Nanobody design against a DUF4440 domain-containing protein

The target was a DUF4440 domain-containing protein from Sphingobacteriaceae, and the sequence used may be one domain of it. The site lay mostly on strands and neighbouring loops, with many aromatic and aliphatic side chains. All structures and outcomes here were computed, and none was confirmed by experiment.

Target sequence: MESEILKLEAQLIAAILSSDVKVLDQLLHDELIFVNHLGMVLSKKEDLAPHISGDLKITELAVLNQQLHLFGDTCAVVVSKNIRGIYLDQPFENGVKFTRIWKLFNEHWKVIAASSVSC

Starting nanobody (VHH), numbered sequentially along the chain: QVQLQESGGGLVQAGGSLRLSCAASGSISGLRVDTWYRQAPGKQREWVATMVDETYIEYASSVEGRFTLSRDNAKNTVYLQMNSLKPEDTAVYYCNLKQYFLSYWGQGTQVTVSS

Co-folded model of the target and the binder:
């Protein structure tokens, strides 16, 4: 199960880098609650919107540290990343620490909650 | 590239009011957070108020009930309405705009409250 979550985390990163909204839609629960690094509370639709519009392009998403805590059908992931990208034609770079909660639904793991802080 | 211009500062008597404006130019999206800070002479910059969205506006305890933060999206302008001003409100006021990982600062506007 931990190796499965590691694969899913890698798939999520790849989808973010490619703005693969189809894969993101499959990995994110429809009722996702995400608190971003600015303190905004976002739904799944709001989290996906900058990828769909093209306002956001993540060009680098380097994992620096990752921890998993498995609780049966639920897994908490804490991951530290360096992120580079372009937002509204302006380049950016920042460190971010995420907490992500994966839950198992009928043999499919989905992200049900996440939060991030800048670091 | 976004640029911020503060205005509306000046000299006012204690108990008076001022409205500060922070006008943004350039590409602005709906993913923005607007903050006011202030810095009095010889003191560290302190947080005043933050607008995450129209439903999530926070104020420092020292200004709550006296200051009101608002935004006019059509003009790309954020306002800080300052009522019941006190001499301890005297400072340079700075606006800050964040959008995703981008952060922009104005050059500041002086507010002086005389007793």
């Amino acid at each position: 199960m931990e190796s499965e979550i590691l694969k899913l985390e890698a798939q999520l990163i790849a989808a973010i880098l490619s703005s693969d909204v189809k894969v993101l839609d499959q990995l994110l629960h429809d009722e996702l609650i995400f608190v971003n690094h600015l303190g905004m509370v976002l739904s799944k639709k709001e989290d996906l919107a900058p990828h769909i519009s093209g306002d956001l392009k993540i060009t680098e998403l380097a994992v620096l540290n990752q921890q998993l805590h498995l609780f049966g059908d639920t897994c908490a992931v804490v991951v530290s990343k360096n992120i580079r990208g372009i937002y509204l034609d302006q380049p950016f770079e920042n460190g971010v620490k995420f907490t992500r909660i994966w839950k198992l639904f009928n043999e499919h793991w989905k992200v049900i909650a996440a939060s991030s802080v800048s670091c | 590239q976004v640029q911020l211009q503060e205005s509306g500062g000046g000299l006012v008597q204690a108990g008076g009011s001022l409205r500060l404006s922070c006008a943004a130019s350039g590409s602005i999206s709906g993913l923005r957070v607007d903050t006011w800070y202030r810095q009095a002479p010889g003191k560290q910059r302190e947080w005043v108020a933050t607008m995450v969205d129209e439903t999530y506006i926070e104020y420092a305890s020292s200004v709550e009930g006296r200051f009101t933060l608002s935004r006019d999206n059509a003009k790309n302008t954020v306002y800080l309405q300052m009522n019941s001003l006190k001499p301890e409100d005297t400072a340079v006021y700075y606006c800050n705009l964040k959008q995703y990982f981008l952060s922009y600062w104005g050059q500041g506007t002086q507010v002086t409250v005389s007793s």

In the starting design, the binder's CDR3 made most of the contacts. Its Tyr100 formed a backbone hydrogen bond to target His37 and lay against His37, Leu56, Tyr87 and Phe92. Binder Phe101 sat among target His37, Ile83, Phe92, Asn94 and Val96, and binder Leu102 met target Tyr87, Gln90 and Phe92. Leu31 in CDR1 and Val52 in CDR2 both touched target Met40. Each mutant was made from the best design so far and compared with it, and its replacements were kept only where stated.

The V33I, Y100T, Y104F mutant's predicted grip on the target was far looser than the starting design's. Binder Val33 had touched target Leu38, while binder Tyr104 had only grazed target Gln90. The mutant could not be placed reliably, so its contacts are unknown. Trading the broad ring at position 100 for a small threonine is a plausible cause, though it was not isolated.

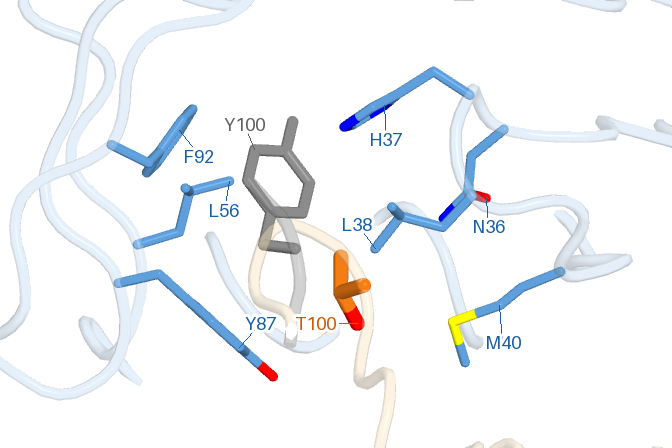
Y100T is shown near target His37, Leu56, Tyr87 and Phe92, with the old side chain gray, the new one orange and target residues blue. Dashes in these pictures mark polar contacts in a single prediction; a bond that most other predictions lack is treated as absent in the text.

With S29G, V52L and F101L applied, predicted binding was reduced. Binder Gly29 lost the serine's hydrogen bond to target Tyr87, and binder Leu52 no longer held target Met40. Of the phenylalanine's partners, leucine at 101 kept only target Phe92, and the binder shifted position. Leucine was probably a poor substitute for the flat ring.

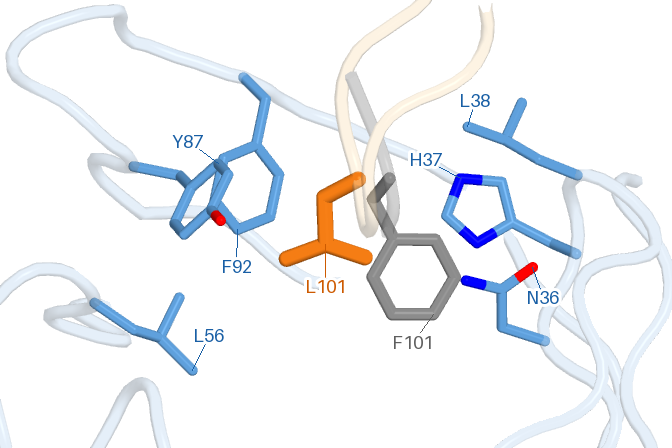
F101L is shown near target His37, Tyr87 and Phe92, with the old binder laid onto the new pose.

With I28V, R32Y and Y56D, modelled binding improved. All three lay at the rim. Binder Val28 lost a faint contact with target Leu88, binder Tyr32 brushed target Met40 as the arginine had, and binder Asp56 just reached target Gly39. Binder Val33 gained target Met40, but the bond from binder Ser29 to target Tyr87 disappeared. These contacts do not clearly explain the gain. The mutant became the best design so far.

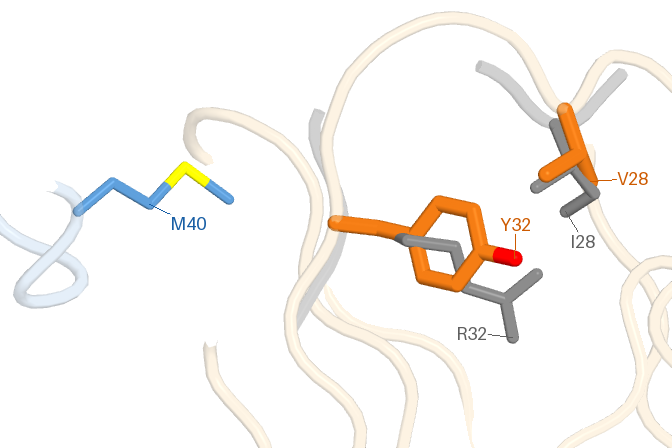
R32Y and I28V are shown with target Met40.

The S27A, Y100D, F101V mutant's computed affinity sank far below that of the best design so far, and no dependable pose emerged. Binder Ser27 had been marginal, so the likelier cause was removing both CDR3 rings while bringing a negative charge to a largely nonpolar surface.

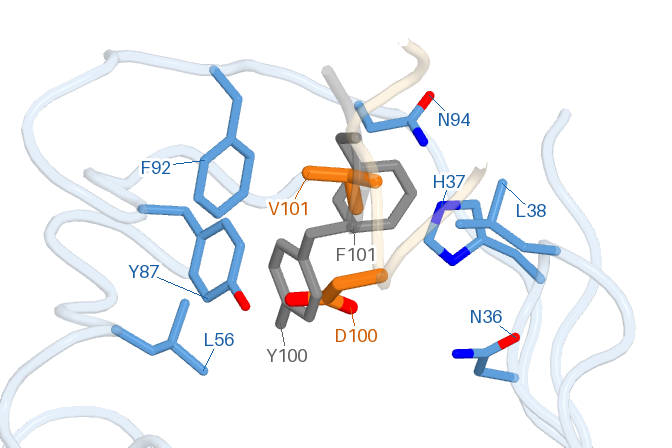
Y100D and F101V are shown near target His37, Leu56, Tyr87 and Phe92.

Together, G30P, V52I and Y100M kept predicted affinity about unchanged. Binder Met100 preserved the backbone bond to target His37 and the contacts with Leu56, Tyr87 and Phe92, suggesting that a long, flexible, nonpolar chain can stand in for the ring. Binder Ile52 reached target Gly39 as well as Met40, while binder Pro30 lost a slight contact with target Tyr87.

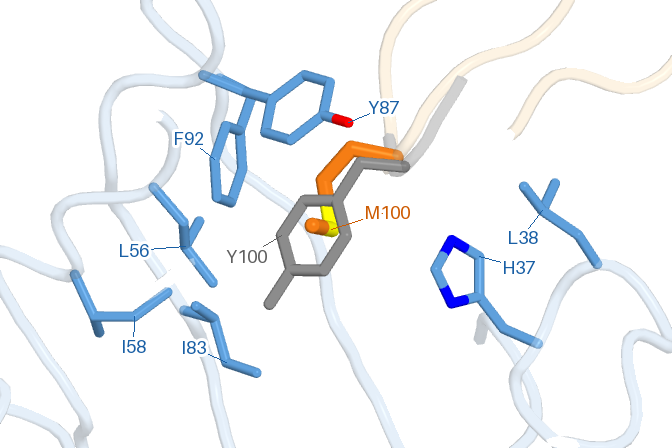
Y100M is shown near target His37, Leu56, Tyr87 and Phe92.

The Y100L, L102M, Y104I mutant's modelled grip was far looser than before. The pose moved, and binder Leu100 made its backbone bond to target Asn36 instead of His37, leaving Leu56 and Phe92 for Met40, Leu42 and Pro50. Binder Met102 kept the leucine's partners, and position 104 lost only a faint contact. Nonpolar character alone therefore seemed insufficient at 100, where branched leucine may fit less well than methionine.

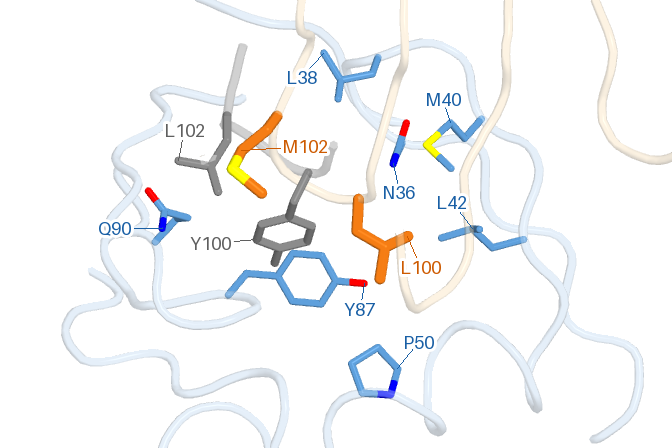
Y100L and L102M are shown near target Asn36, Met40, Tyr87 and Gln90.

With V33I, Y100R and L102I applied, binding was predicted to be greatly reduced. Binder Arg100 formed a salt bridge with target Asp47 but gave up His37, Leu56 and Phe92. Its neighbour Phe101 lost target Ile83, Asn94 and Val96, although binder Ile102 kept the leucine's contacts. The new charge pair apparently could not repay the lost packing.

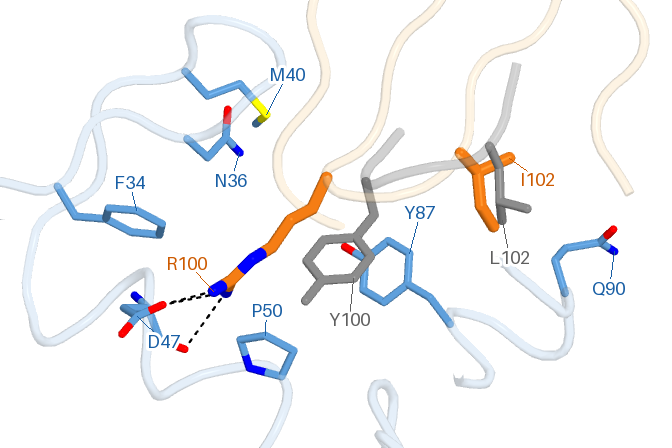
Y100R and L102I are shown near target Asp47, Tyr87 and Gln90.

With L31R, V52I and Y100W, predicted binding improved. Binder Arg31 stayed against target Met40 and added a salt bridge to Glu46, as its long hydrocarbon stem and charged tip allow. Binder Ile52 added target Gly39. Binder Trp100 kept the tyrosine's contacts and also leaned on target His37, and the bond from binder Ser29 to target Tyr87 returned. Any of these could have helped, and all three replacements were carried forward.

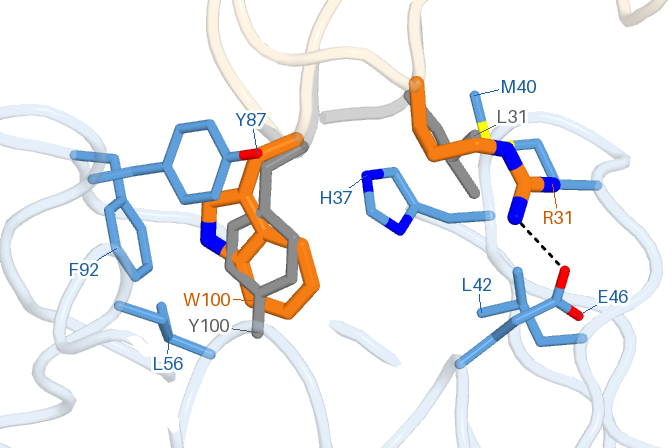
Y100W and L31R are shown near target His37, Met40, Glu46 and Tyr87.

The Q99R, F101N, L102S mutant's expected affinity fell far below that of the best design so far. Binder Gln99 and Leu102 had both rested on target Tyr87, with binder Phe101 in its pocket nearby. No trustworthy pose was obtained, but small polar side chains at 101 and 102 presumably left the nonpolar surface poorly covered.

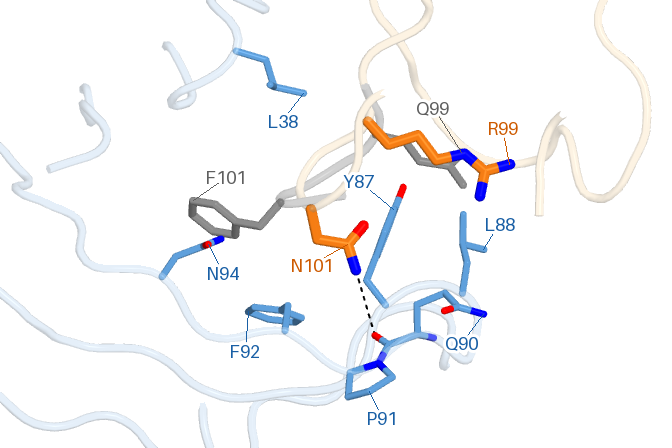
F101N and Q99R are shown near target Tyr87, Phe92 and Asn94.

In this binder, S27Q, Q99R and F101P sharply lowered predicted affinity. Binder Gln27 gained a firmer contact with target Leu88, and binder Arg99 hydrogen-bonded to target Tyr87. Proline at 101, however, touched only target Tyr87 and Phe92, and binder Trp100 lost its backbone bond to target His37. Proline probably both vacated the pocket and constrained the loop.

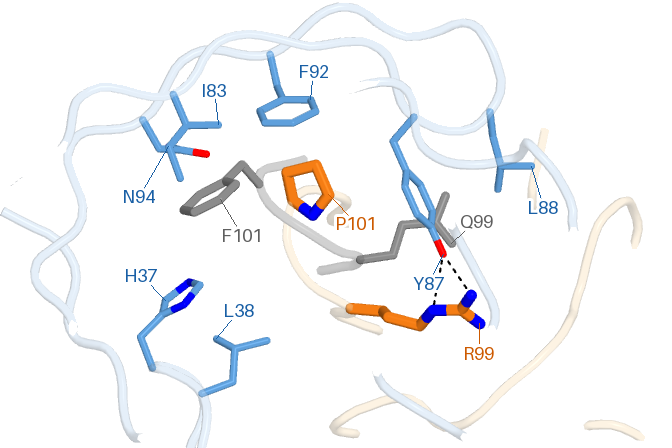
F101P and Q99R are shown near target His37, Ile83, Tyr87 and Phe92.

The S29G, Y32L, F101Y mutant's computed grip was looser than before. Binder Tyr101 kept all the phenylalanine's partners and added a hydrogen bond to target His37. Binder Gly29 now had a backbone bond to target Tyr87, and position 32 remained marginal. The contacts do not explain the decline, although burying a hydroxyl or loosening CDR1 with glycine could carry a cost.

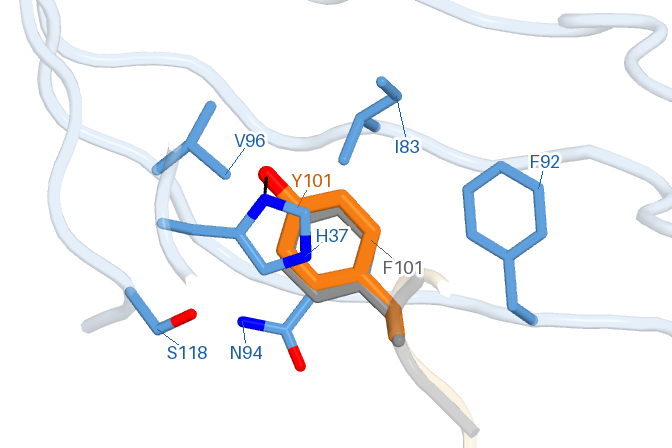
F101Y is shown near target His37, Ile83, Phe92, Asn94 and Val96.

With R31K, F101N and L102A applied, modelled binding was greatly reduced. Binder Lys31 preserved the salt bridge to target Glu46 and added a bond to the backbone of Val41, so the damage more likely came from CDR3. There, Asn101 hydrogen-bonded to target His37 but lay against only Phe92, and binder Ala102 fell short of target Tyr87 and Gln90.

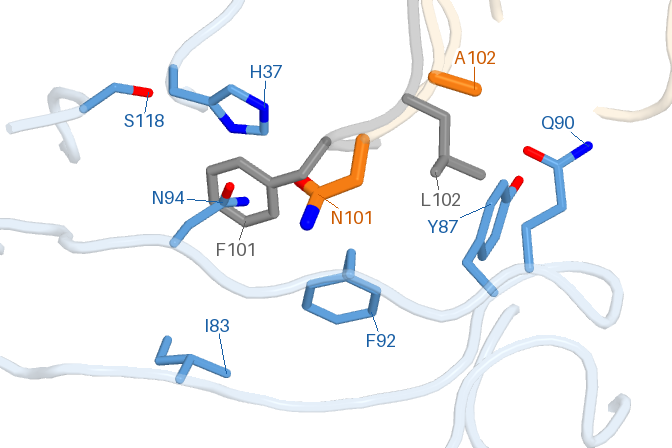
F101N and L102A are shown near target His37, Tyr87, Gln90 and Phe92.

With D34L, E58F and W100Y, computed binding improved. Tyrosine at binder position 100 made the same contacts as tryptophan, and binder positions 34 and 58 had no lasting contact with the target before or after. The contacts leave the gain unexplained, though an indirect effect on loop shape is possible. This mutant became the best design so far.

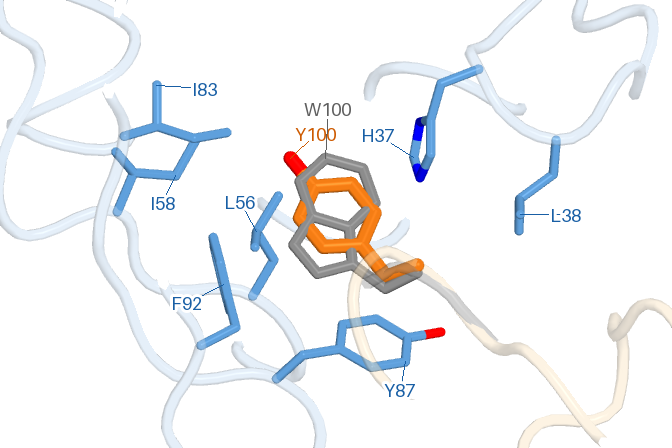
W100Y is shown near target His37, Leu56, Tyr87 and Phe92.

The V28I, I52H, F101Y mutant's predicted affinity dropped below that of the best design so far. Binder His52 bonded to the backbone of target Leu38 but lost Met40, while binder Tyr101 did not keep target Val96. Position 28 stayed peripheral. Added polarity at either 52 or 101 may have been responsible.

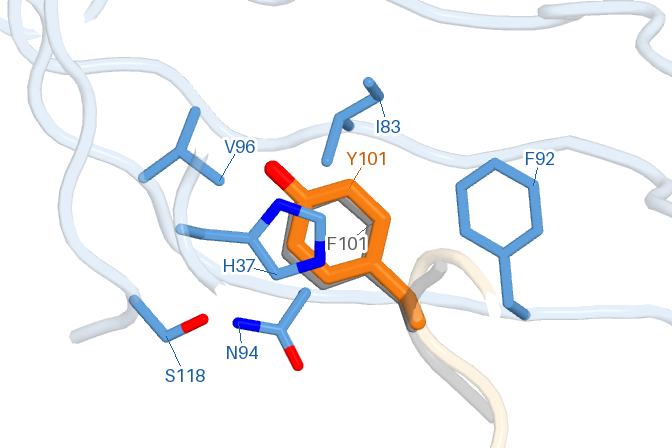
F101Y is shown with target His37, Ile83, Phe92 and Val96.

Together, S27G, Y100N and F101Y lowered modelled affinity by a large margin. Binder Asn100 retained the backbone bond to target His37, but its side chain met only Tyr87. Binder Tyr101 again missed target Val96, and binder Gly27 lost a slight touch on target Leu88. The backbone bond was apparently not enough without a large side chain covering target Leu56 and Phe92.

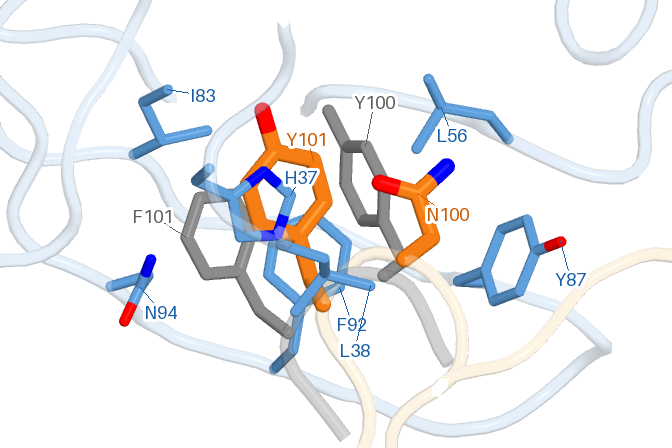
F101Y and Y100N are shown near target His37, Leu56, Tyr87 and Phe92.

The R31M, I52F, D56E mutant's expected grip was looser than before. Binder Met31 touched target Met40 and Leu42 but could not pair with Glu46. Binder Phe52 gained no partners for its extra bulk, and binder Glu56 lost a faint contact with target Gly39. Either the missing salt bridge or the larger residue at 52 could have contributed.

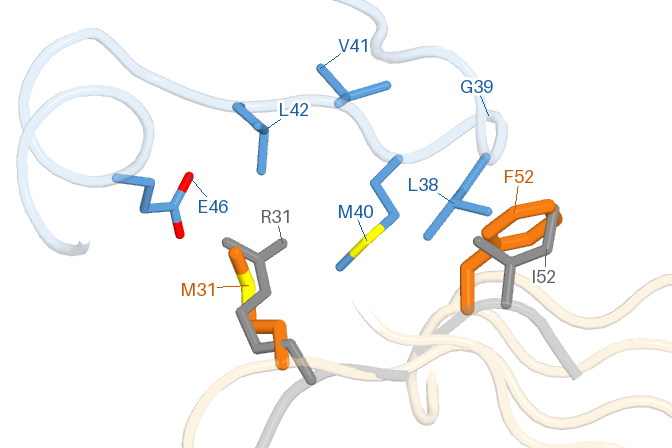
R31M and I52F are shown near target Gly39, Met40, Leu42 and Glu46.

With S29G, V33I and Y100F applied, predicted binding was reduced. Binder Phe100 reproduced the tyrosine's contacts, and binder Ile33 touched target Met40 as well as Leu38. The visible loss was at binder Gly29, which no longer hydrogen-bonded to target Tyr87 and only skimmed it. This pointed to CDR1 without separating its two replacements.

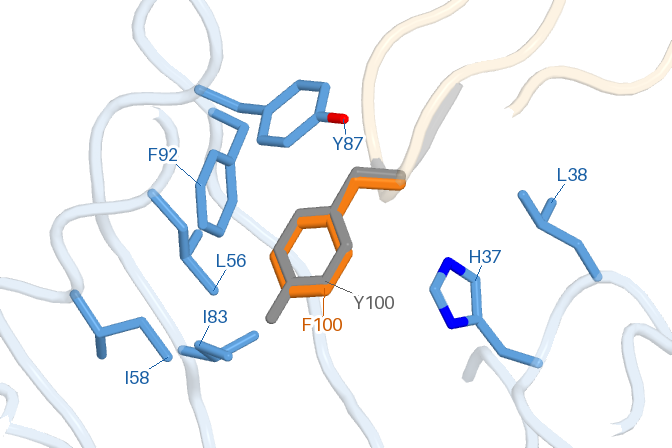
Y100F is shown near target His37, Leu56, Tyr87 and Phe92.

With R31L, D53S and Y100F, modelled binding held about steady. Binder Phe100 again matched tyrosine, suggesting that the hydroxyl was dispensable and that the previous decline arose in CDR1. Binder Leu31 kept target Met40 without the bridge to Glu46, while binder Ser53 lost contact with that methionine and binder Val33 gained it. The salt bridge thus appeared optional, at least in this combination.

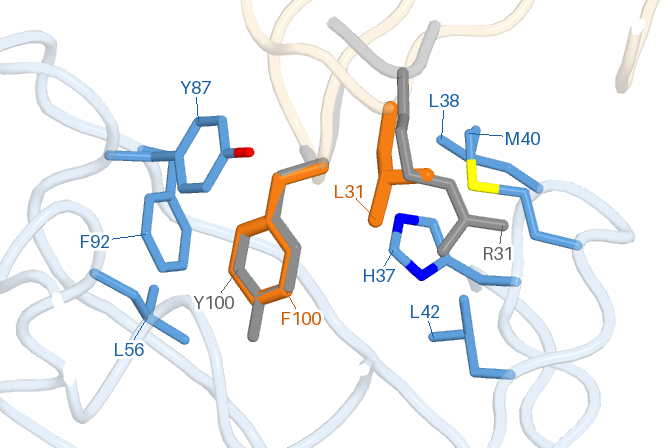
Y100F and R31L are shown near target His37, Met40, Tyr87 and Phe92.

The best design overall was the one produced by D34L, E58F and W100Y. It differed from the start by I28V, L31R, R32Y, D34L, V52I, Y56D and E58F, leaving CDR3 with its original sequence. Its predicted binding was far better than the starting design's, and its interface was modelled with confidence.

Final sequence: QVQLQESGGGLVQAGGSLRLSCAASGSVSGRYVLTWYRQAPGKQREWVATMIDETDIFYASSVEGRFTLSRDNAKNTVYLQMNSLKPEDTAVYYCNLKQYFLSYWGQGTQVTVSS

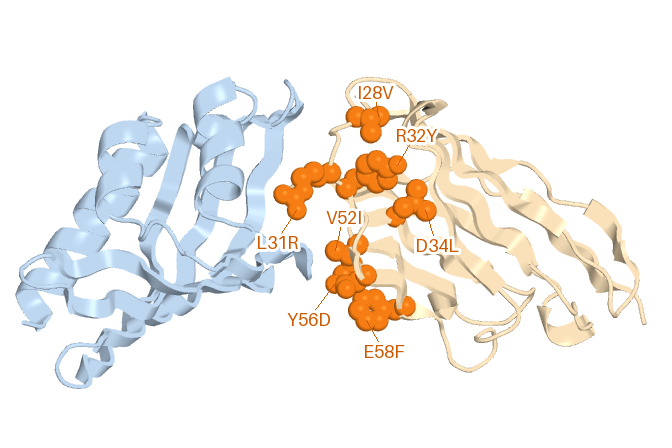
The final complex is shown with the target pale blue, the binder pale orange and the side chains that differ from the start as orange spheres.

The predictions favored a binder anchored by CDR3 positions 100 to 102. Position 100 suited an aromatic residue or methionine that covered target Leu56, Tyr87 and Phe92 while keeping the backbone bond to His37. Mutants with threonine, aspartate, asparagine, arginine or leucine there all fared far worse. Binder position 101 favored phenylalanine against target His37, Ile83, Phe92, Asn94 and Val96, and every mutant that changed it declined, even with tyrosine. Leucine was the safest choice at 102, although it was only ever replaced alongside 100 or 101.

Around that anchor, the predictions favored binder Ser29 against target Tyr87, binder Val33 against target Leu38, and isoleucine or valine at 52 against target Met40. Binder position 31 accepted arginine or leucine on the same methionine, with arginine also reaching target Glu46. Since replacements always came in groups, these preferences are inferences. The clearest thing to avoid was giving up nonpolar packing in CDR3, even in exchange for a new hydrogen bond or salt bridge.